The target was an RNA polymerase sigma-70 region 2 domain-containing protein from a termite gut metagenome.

Target sequence: MNKPVEQNNIAKLIAEYQPRLKAFIRQRVSNKEDVEDILQDVFYQLIKAAENTLNPIEQVTAWLYKVTRNTTYQSWNNKT

Starting nanobody (VHH): QVQLQESGGGLVQAGGSLRLSCAASGSISSLIRVGWYRQAPGKLRELVAAISGRGRTDYADSVKGRFTISRDNAKNTVYLQMNSLKAEDTAVYYCNAVQFRYSSLYYYWGQGTQVTVSS

Predicted structure:
Amino acid sequence: MNKPVEQNNIAKLIAEYQPRLKAFIRQRVSNKEDVEDILQDVFYQLIKAAENTLNPIEQVTAWLYKVTRNTTYQSWNNKT
Amino acid sequence: QVQLQESGGGLVQAGGSLRLSCAASGSISSLIRVGWYRQAPGKLRELVAAISGRGRTDYADSVKGRFTISRDNAKNTVYLQMNSLKAEDTAVYYCNAVQFRYSSLYYYWGQGTQVTVSS
Repeated sequence: MNKPVEQNNIAKLIAEYQPRLKAFIRQRVSNKEDVEDILQDVFYQLIKAAENTLNPIEQVTAWLYKVTRNTTYQSWNNKT
Repeated sequence: QVQLQESGGGLVQAGGSLRLSCAASGSISSLIRVGWYRQAPGKLRELVAAISGRGRTDYADSVKGRFTISRDNAKNTVYLQMNSLKAEDTAVYYCNAVQFRYSSLYYYWGQGTQVTVSS
């Protein structure tokens, strides 16, 4: 049994922000599978950032929306 | 529950190549991250490579340009192609997956596969 305390905080952030970020993505992306892919990638980046103790996230809401916007834009470039 | 089974480890000479496979018992498209960790004797377990559902990849600096992670969603399998192997790559390699479900994060680990690089 090796679930660090940081893992519990990440799960709470995902649970809190997932519906809000999903709605934000849906305004820009119509394909449901693409929306889920973008959302997963945002949370991938959240987990990566949370594991980096040298550069902790200071403004979580702003950070999440910034990452979501950038990830959505990257998805656009890869599809078109 | 996601079960992970590694294969492809073994003994190889320095400069050689191996391809590791991680087969999942369920769909890997729903996982936030699938990756490879390694642990050598007396060292902490370290992330080697990871891949997201959209194909975003990350690598440890020590393996960049030599290792490539990829996935095949139809086979529910993630691969680690290891080229130009060095003695310092000797370790047990573990497949790891991260799933968000039921408002919780779940981490799944395989049993590990030994990679030994001889000179």

All structures and binding outcomes here were predicted, and none came from measurement.

The first variant, Ser52→Thr in the binder's CDR2 (numbered sequentially along the chain), sharply reduced predicted binding. Serine had hydrogen-bonded to target Asp41 and rested against target Tyr44, whereas threonine kept only the tyrosine contact. Its extra methyl group may have prevented the hydroxyl from lining up with the carboxylate.

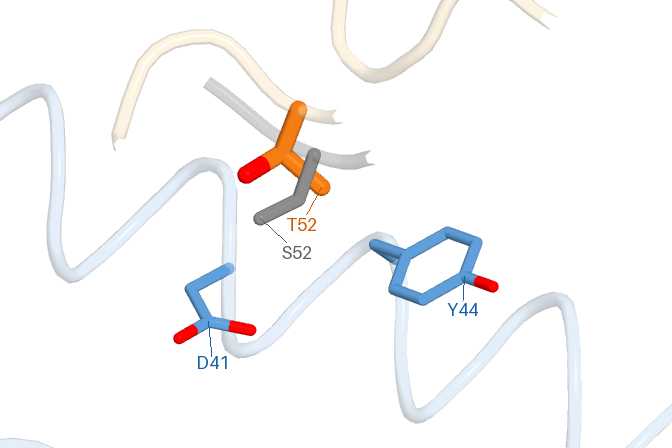
Ser52→Thr beside target Asp41 and Tyr44, with the old side chain gray, the new one orange and target residues blue. These views use one predicted model apiece and draw its polar contacts as dashes; the text follows the consensus of the predictions, so the two can differ.

Ile51→Val/Arg56→Ser/Tyr106→Ala scored far below the starting design. Arg56 in CDR2 had formed a salt bridge with target Asp41, lain along Tyr44 and Gln45, and hydrogen-bonded to Gln74. Serine managed only a hydrogen bond to Asp41. The other two positions had little or no target contact, so losing the arginine was the likeliest cause, although this variant did not isolate it.

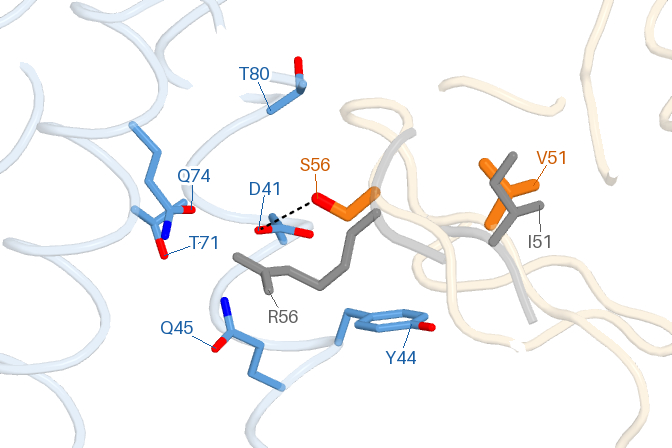
Arg56→Ser and Ile51→Val with target Asp41, Tyr44, Gln45 and Gln74.

With Arg54→Met in CDR2, predicted affinity increased, and the replacement was carried forward. Methionine kept arginine's contacts with target Asp37, Ile38 and Asp41, exchanged a hydrogen bond to Ser75 for packing, and also reached Thr71. Despite the nearby acids, this patch seemed to suit a flexible, nonpolar side chain better than a positive charge.

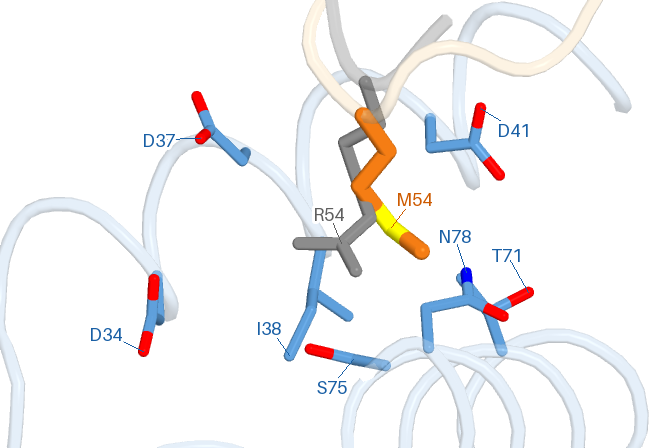
Arg54→Met among target Asp37, Ile38, Asp41, Thr71 and Ser75.

Ser30→Gly/Arg33→Ser/Gly53→Ser improved predicted binding and became the best design so far. In CDR2, where glycine had only grazed target Asp37, Ser53 settled against it and hydrogen-bonded to the target backbone at Asp37 and Asp41. In CDR1, Ser33 stayed against target Tyr44 but gave up arginine's salt bridge to Glu51, while position 30 remained peripheral. Binder Met54 and Leu105 added contacts with target Gln74 and Ile47, respectively, and binder Asp58 lost its salt bridge to target Lys48. The Ser53 bonds plausibly helped, but the three effects could not be separated.

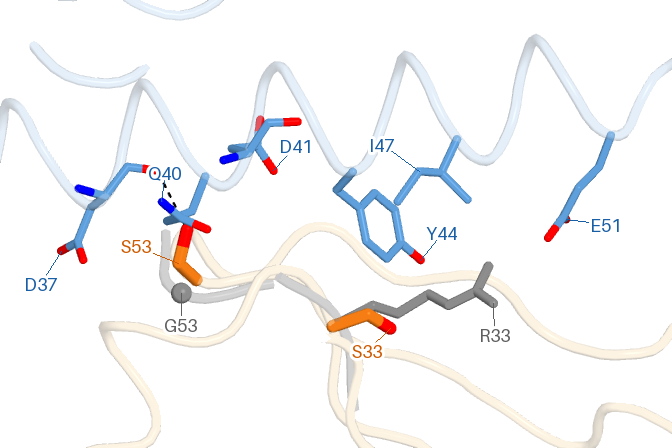
Arg33→Ser and Gly53→Ser with target Asp37, Asp41, Tyr44 and Glu51.

Ile51→Val/Ser103→Asp/Tyr106→Phe left predicted binding essentially unchanged and was not kept. In CDR3, Asp103 sat more firmly against target Ala15 than serine had, while Phe106 lost tyrosine's contact with target Pro4. Position 51 still only brushed target Tyr44. These changes either mattered little or offset one another.

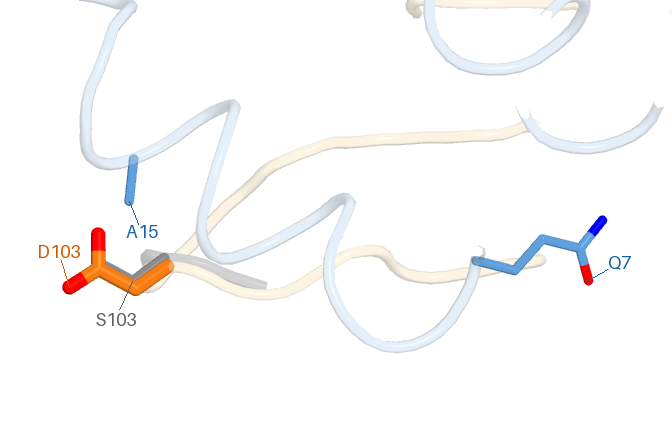
Ser103→Asp with target Gln7 and Ala15.

Predicted affinity decreased with the CDR3 replacements Phe100→Leu/Ser104→Tyr/Tyr106→Phe. Phe100 had spanned target Ala11, Ile14, Ala15 and Gln18, but leucine reached only Ile14, and neither new aromatic residue found a lasting partner. Binder Ser53 also lost its hold on target Asp37. Poorer coverage of the helix beneath position 100 probably contributed.

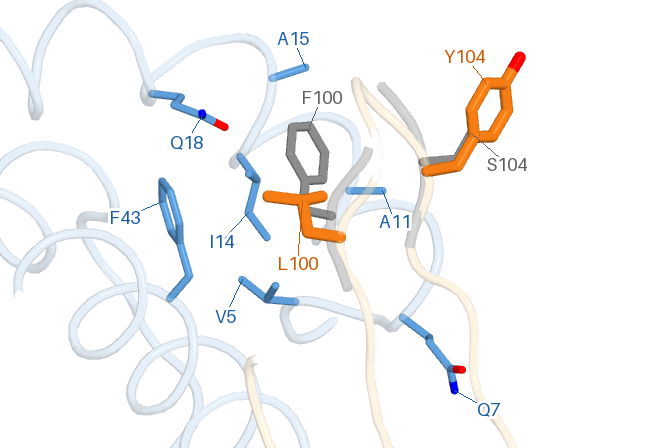
Phe100→Leu and Ser104→Tyr with target Ala11, Ile14, Ala15 and Gln18.

Leu31→His in CDR1 scored far below the best design so far. Leucine had scarcely met target Gln40, whereas histidine hydrogen-bonded to Glu33 and Asp37 and pressed against Glu36 and Gln40. However, the binder shifted, and its Ile32 came away from target Phe43, Tyr44 and Ile47. The new contacts apparently could not compensate for that hydrophobic packing.

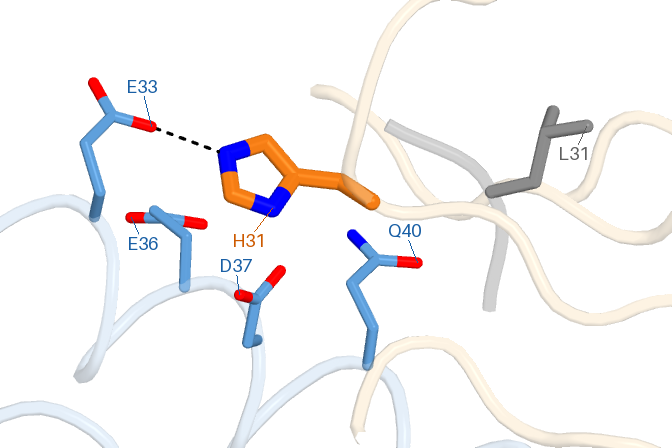
Leu31→His near target Glu33, Glu36, Asp37 and Gln40, with the old binder laid onto the new pose.

Arg56→Gln greatly reduced predicted binding. The salt bridge to target Asp41, the hydrogen bond to Gln74 and the packing along Tyr44 and Gln45 all disappeared, leaving only glancing contacts. As a single replacement, this isolated the importance of Arg56. A shorter, neutral side chain presumably lacked both the reach and the charge for this site.

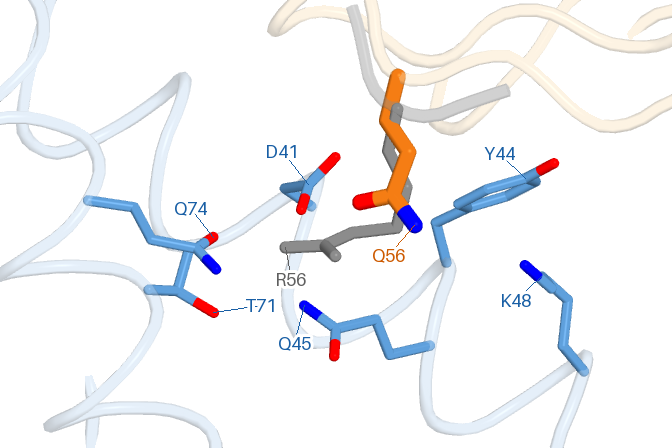
Arg56→Gln with target Asp41, Tyr44, Gln45 and Gln74.

Gly30→Val/Ala50→Ser/Ser104→Lys scored about level with the best design so far, which was retained. In CDR2, Ala50 had simply rested on target Tyr44, while serine hydrogen-bonded to both Tyr44 and Lys48. Binder Asp58 regained its salt bridge to Lys48 but lost its hydrogen bond and packing with Tyr44, so gains and losses may have balanced. Positions 30 and 104 stayed at the margin.

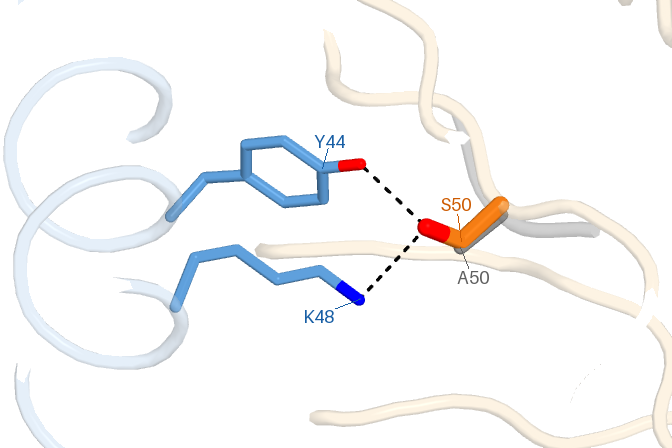
Ala50→Ser beside target Tyr44 and Lys48.

After Val98→Leu/Phe100→Trp in CDR3, predicted affinity decreased. Leu98 made fuller contact with target Ile47 than valine had, and tryptophan still covered target Ala11, Ile14 and Ala15 but no longer Gln18. The bulkier residues may have fitted less well, though these modest contact changes did not clearly explain the result.

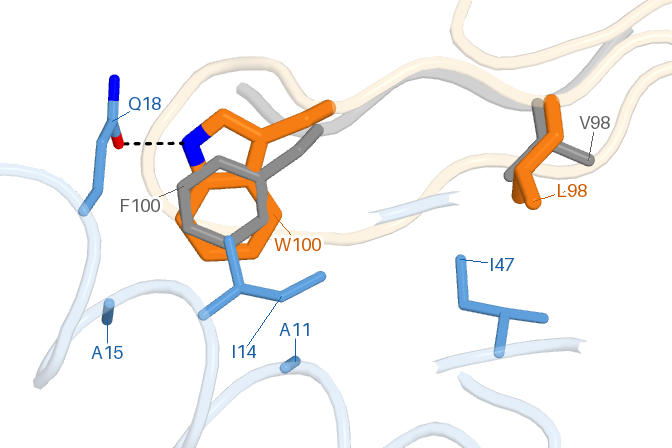
Phe100→Trp and Val98→Leu with target Ala11, Ile14, Ala15, Gln18 and Ile47.

Phe100→Asp caused a large decrease in predicted affinity. The ring's broad contact gave way to faint touches on target Ile14 and Gln18, and binder Leu105 parted from target Ile47. A short carboxylate was probably a poor match for the largely nonpolar surface of target Ala11, Ile14 and Ala15, which offered it no compensating charge.

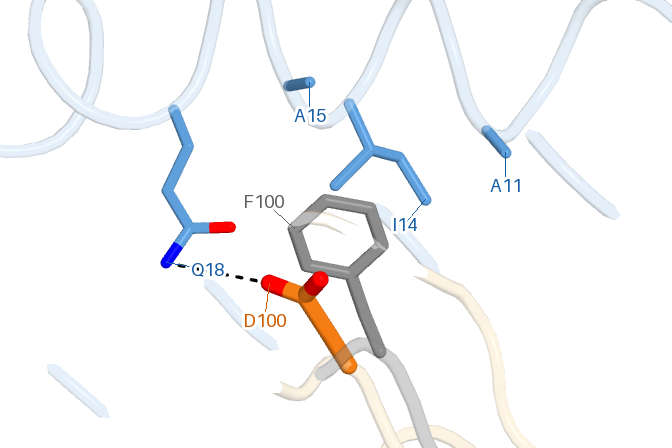
Phe100→Asp with target Ala11, Ile14, Ala15 and Gln18.

Met54→Arg/Ser104→Thr scored below the best design so far. Arginine recovered its hydrogen bond to target Ser75 but lacked methionine's contacts with Thr71 and Gln74. Binder Ser53 also disengaged from target Asp37, as did binder Leu105 from target Ile47. Position 104 remained marginal, so the result agreed with the earlier preference for methionine.

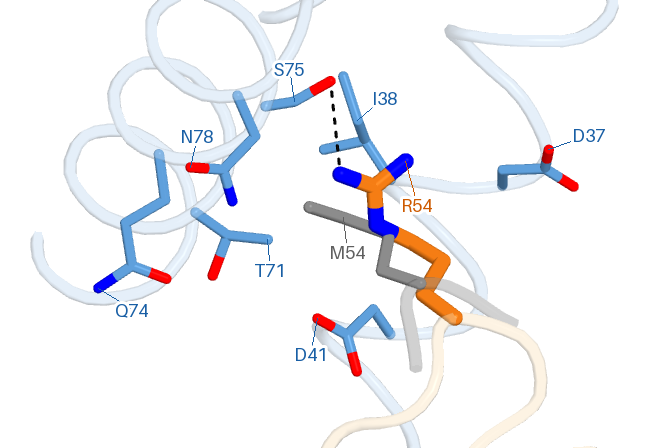
Met54→Arg among target Asp37, Ile38, Asp41, Thr71, Gln74 and Ser75.

For Ile51→Val/Met54→Tyr/Tyr106→Ala, predicted binding was strongly reduced. Tyr54 hydrogen-bonded to target Ser75 but missed Ile38, Thr71 and Gln74, and neighboring binder Ser53 again lost target Asp37. A rigid ring may have been unable to follow the surface as methionine did. Val51 changed little at the interface, but Ala106 dropped the contact with target Pro4 and could have shared responsibility.

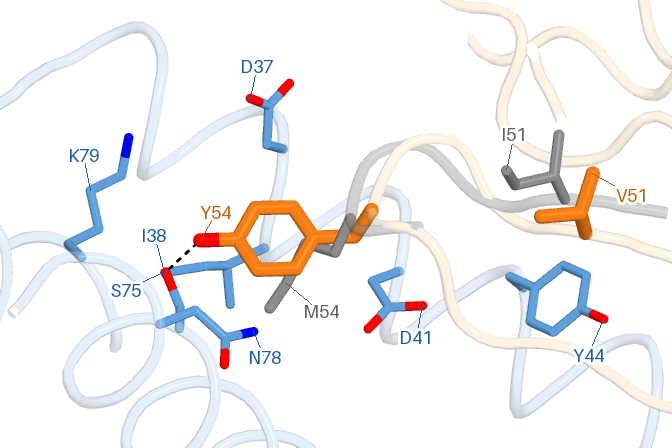
Met54→Tyr and Ile51→Val with target Asp37, Ile38, Asp41, Tyr44 and Ser75.

Gly30→His/Ala50→Asp scored above the best design so far, and both replacements were carried forward. Asp50 kept alanine's packing against target Tyr44, added a hydrogen bond to it and formed a salt bridge with target Lys48. Binder Asp58 also paired with that lysine, while loosening its contact with Tyr44. His30 only skimmed target Glu33, Glu36 and Gln40, making charge pairing at Lys48 the more plausible source of the gain.

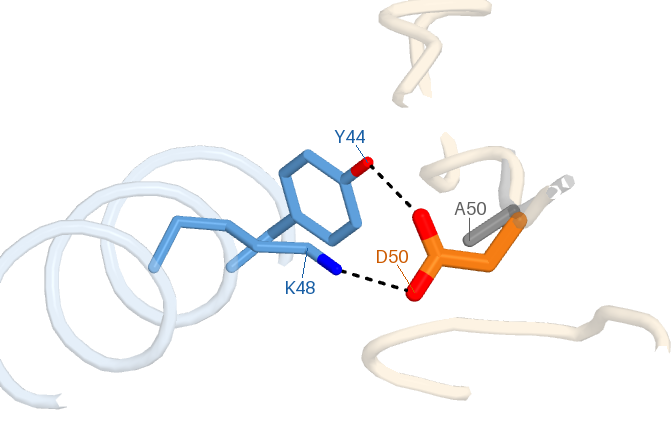
Ala50→Asp beside target Tyr44 and Lys48.

Leu31→Gln/Asp50→Asn reduced predicted binding. Asparagine still lay against target Tyr44 but formed neither the hydrogen bond to it nor the salt bridge to Lys48. Gln31, like leucine, hardly engaged target Gln40. Because asparagine is close to aspartate in size but neutral, the result suggested that charge mattered at position 50, though an effect of Gln31 could not be excluded.

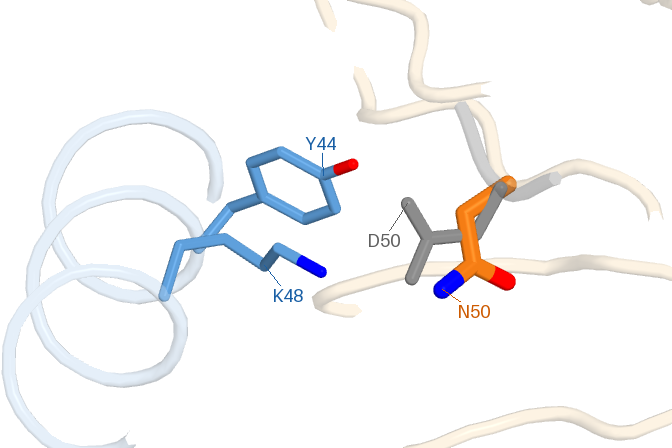
Asp50→Asn beside target Tyr44 and Lys48.

With Ser52→Val/Arg56→Phe, predicted affinity decreased steeply. The binder could not be placed reliably on the target, so its new contacts were unknown. Both replacements removed polar partners of target Asp41, and the outcome was consistent with the earlier losses at each position.

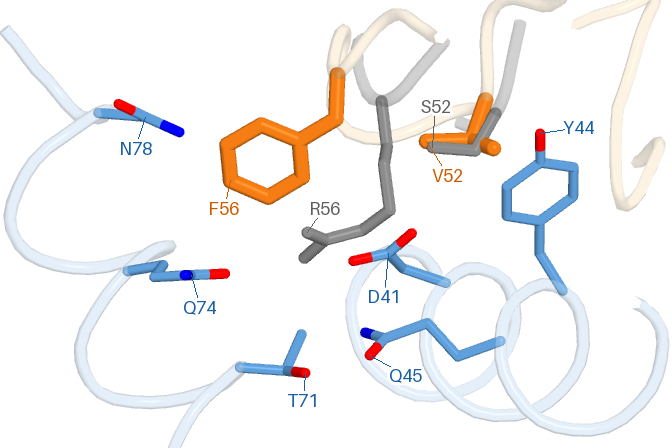
Ser52→Val and Arg56→Phe with target Asp41, Tyr44, Gln45 and Gln74.

The best design overall carried Ser30→His/Arg33→Ser/Ala50→Asp/Gly53→Ser/Arg54→Met. It scored far above the starting nanobody, and its interface was predicted with confidence.

Final sequence: QVQLQESGGGLVQAGGSLRLSCAASGSISHLISVGWYRQAPGKLRELVADISSMGRTDYADSVKGRFTISRDNAKNTVYLQMNSLKAEDTAVYYCNAVQFRYSSLYYYWGQGTQVTVSS

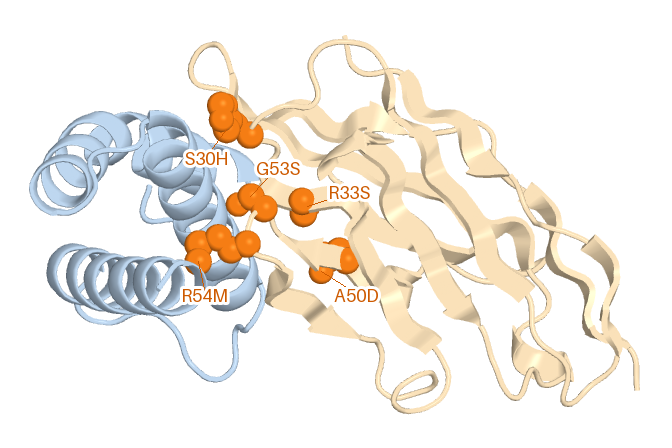
The final complex, with the target pale blue, the binder pale orange and side chains that differ from the start as orange spheres.

Overall, the predictions favored a binder whose CDR2 gripped the target helix bearing Asp37, Asp41, Tyr44 and Lys48. Target Asp41 was best served by a small hydroxyl side chain at binder position 52 and a long, positive arginine at 56. Flexible, nonpolar methionine was preferred at 54. Serine at 53, bonding to the target backbone, and aspartate at 50, joining binder Asp58 at target Lys48, also appeared useful, although each arrived with other replacements. Hydrophobic packing completed the interface, with binder Ile32 on target Phe43, Tyr44 and Ile47, binder Phe100 across target Ala11, Ile14 and Ala15, and binder Leu105 on target Ile10, Ala11 and Ile47.

The predictions disfavored branching at binder position 52, losing the arginine at 56, and histidine at 31, whose added hydrogen bonds came with a shifted pose. Variants with arginine or tyrosine at 54, or with leucine, tryptophan or aspartate at 100, also scored lower. New polar contacts were not enough to increase predicted affinity when established packing was lost around binder Ile32 or Met54.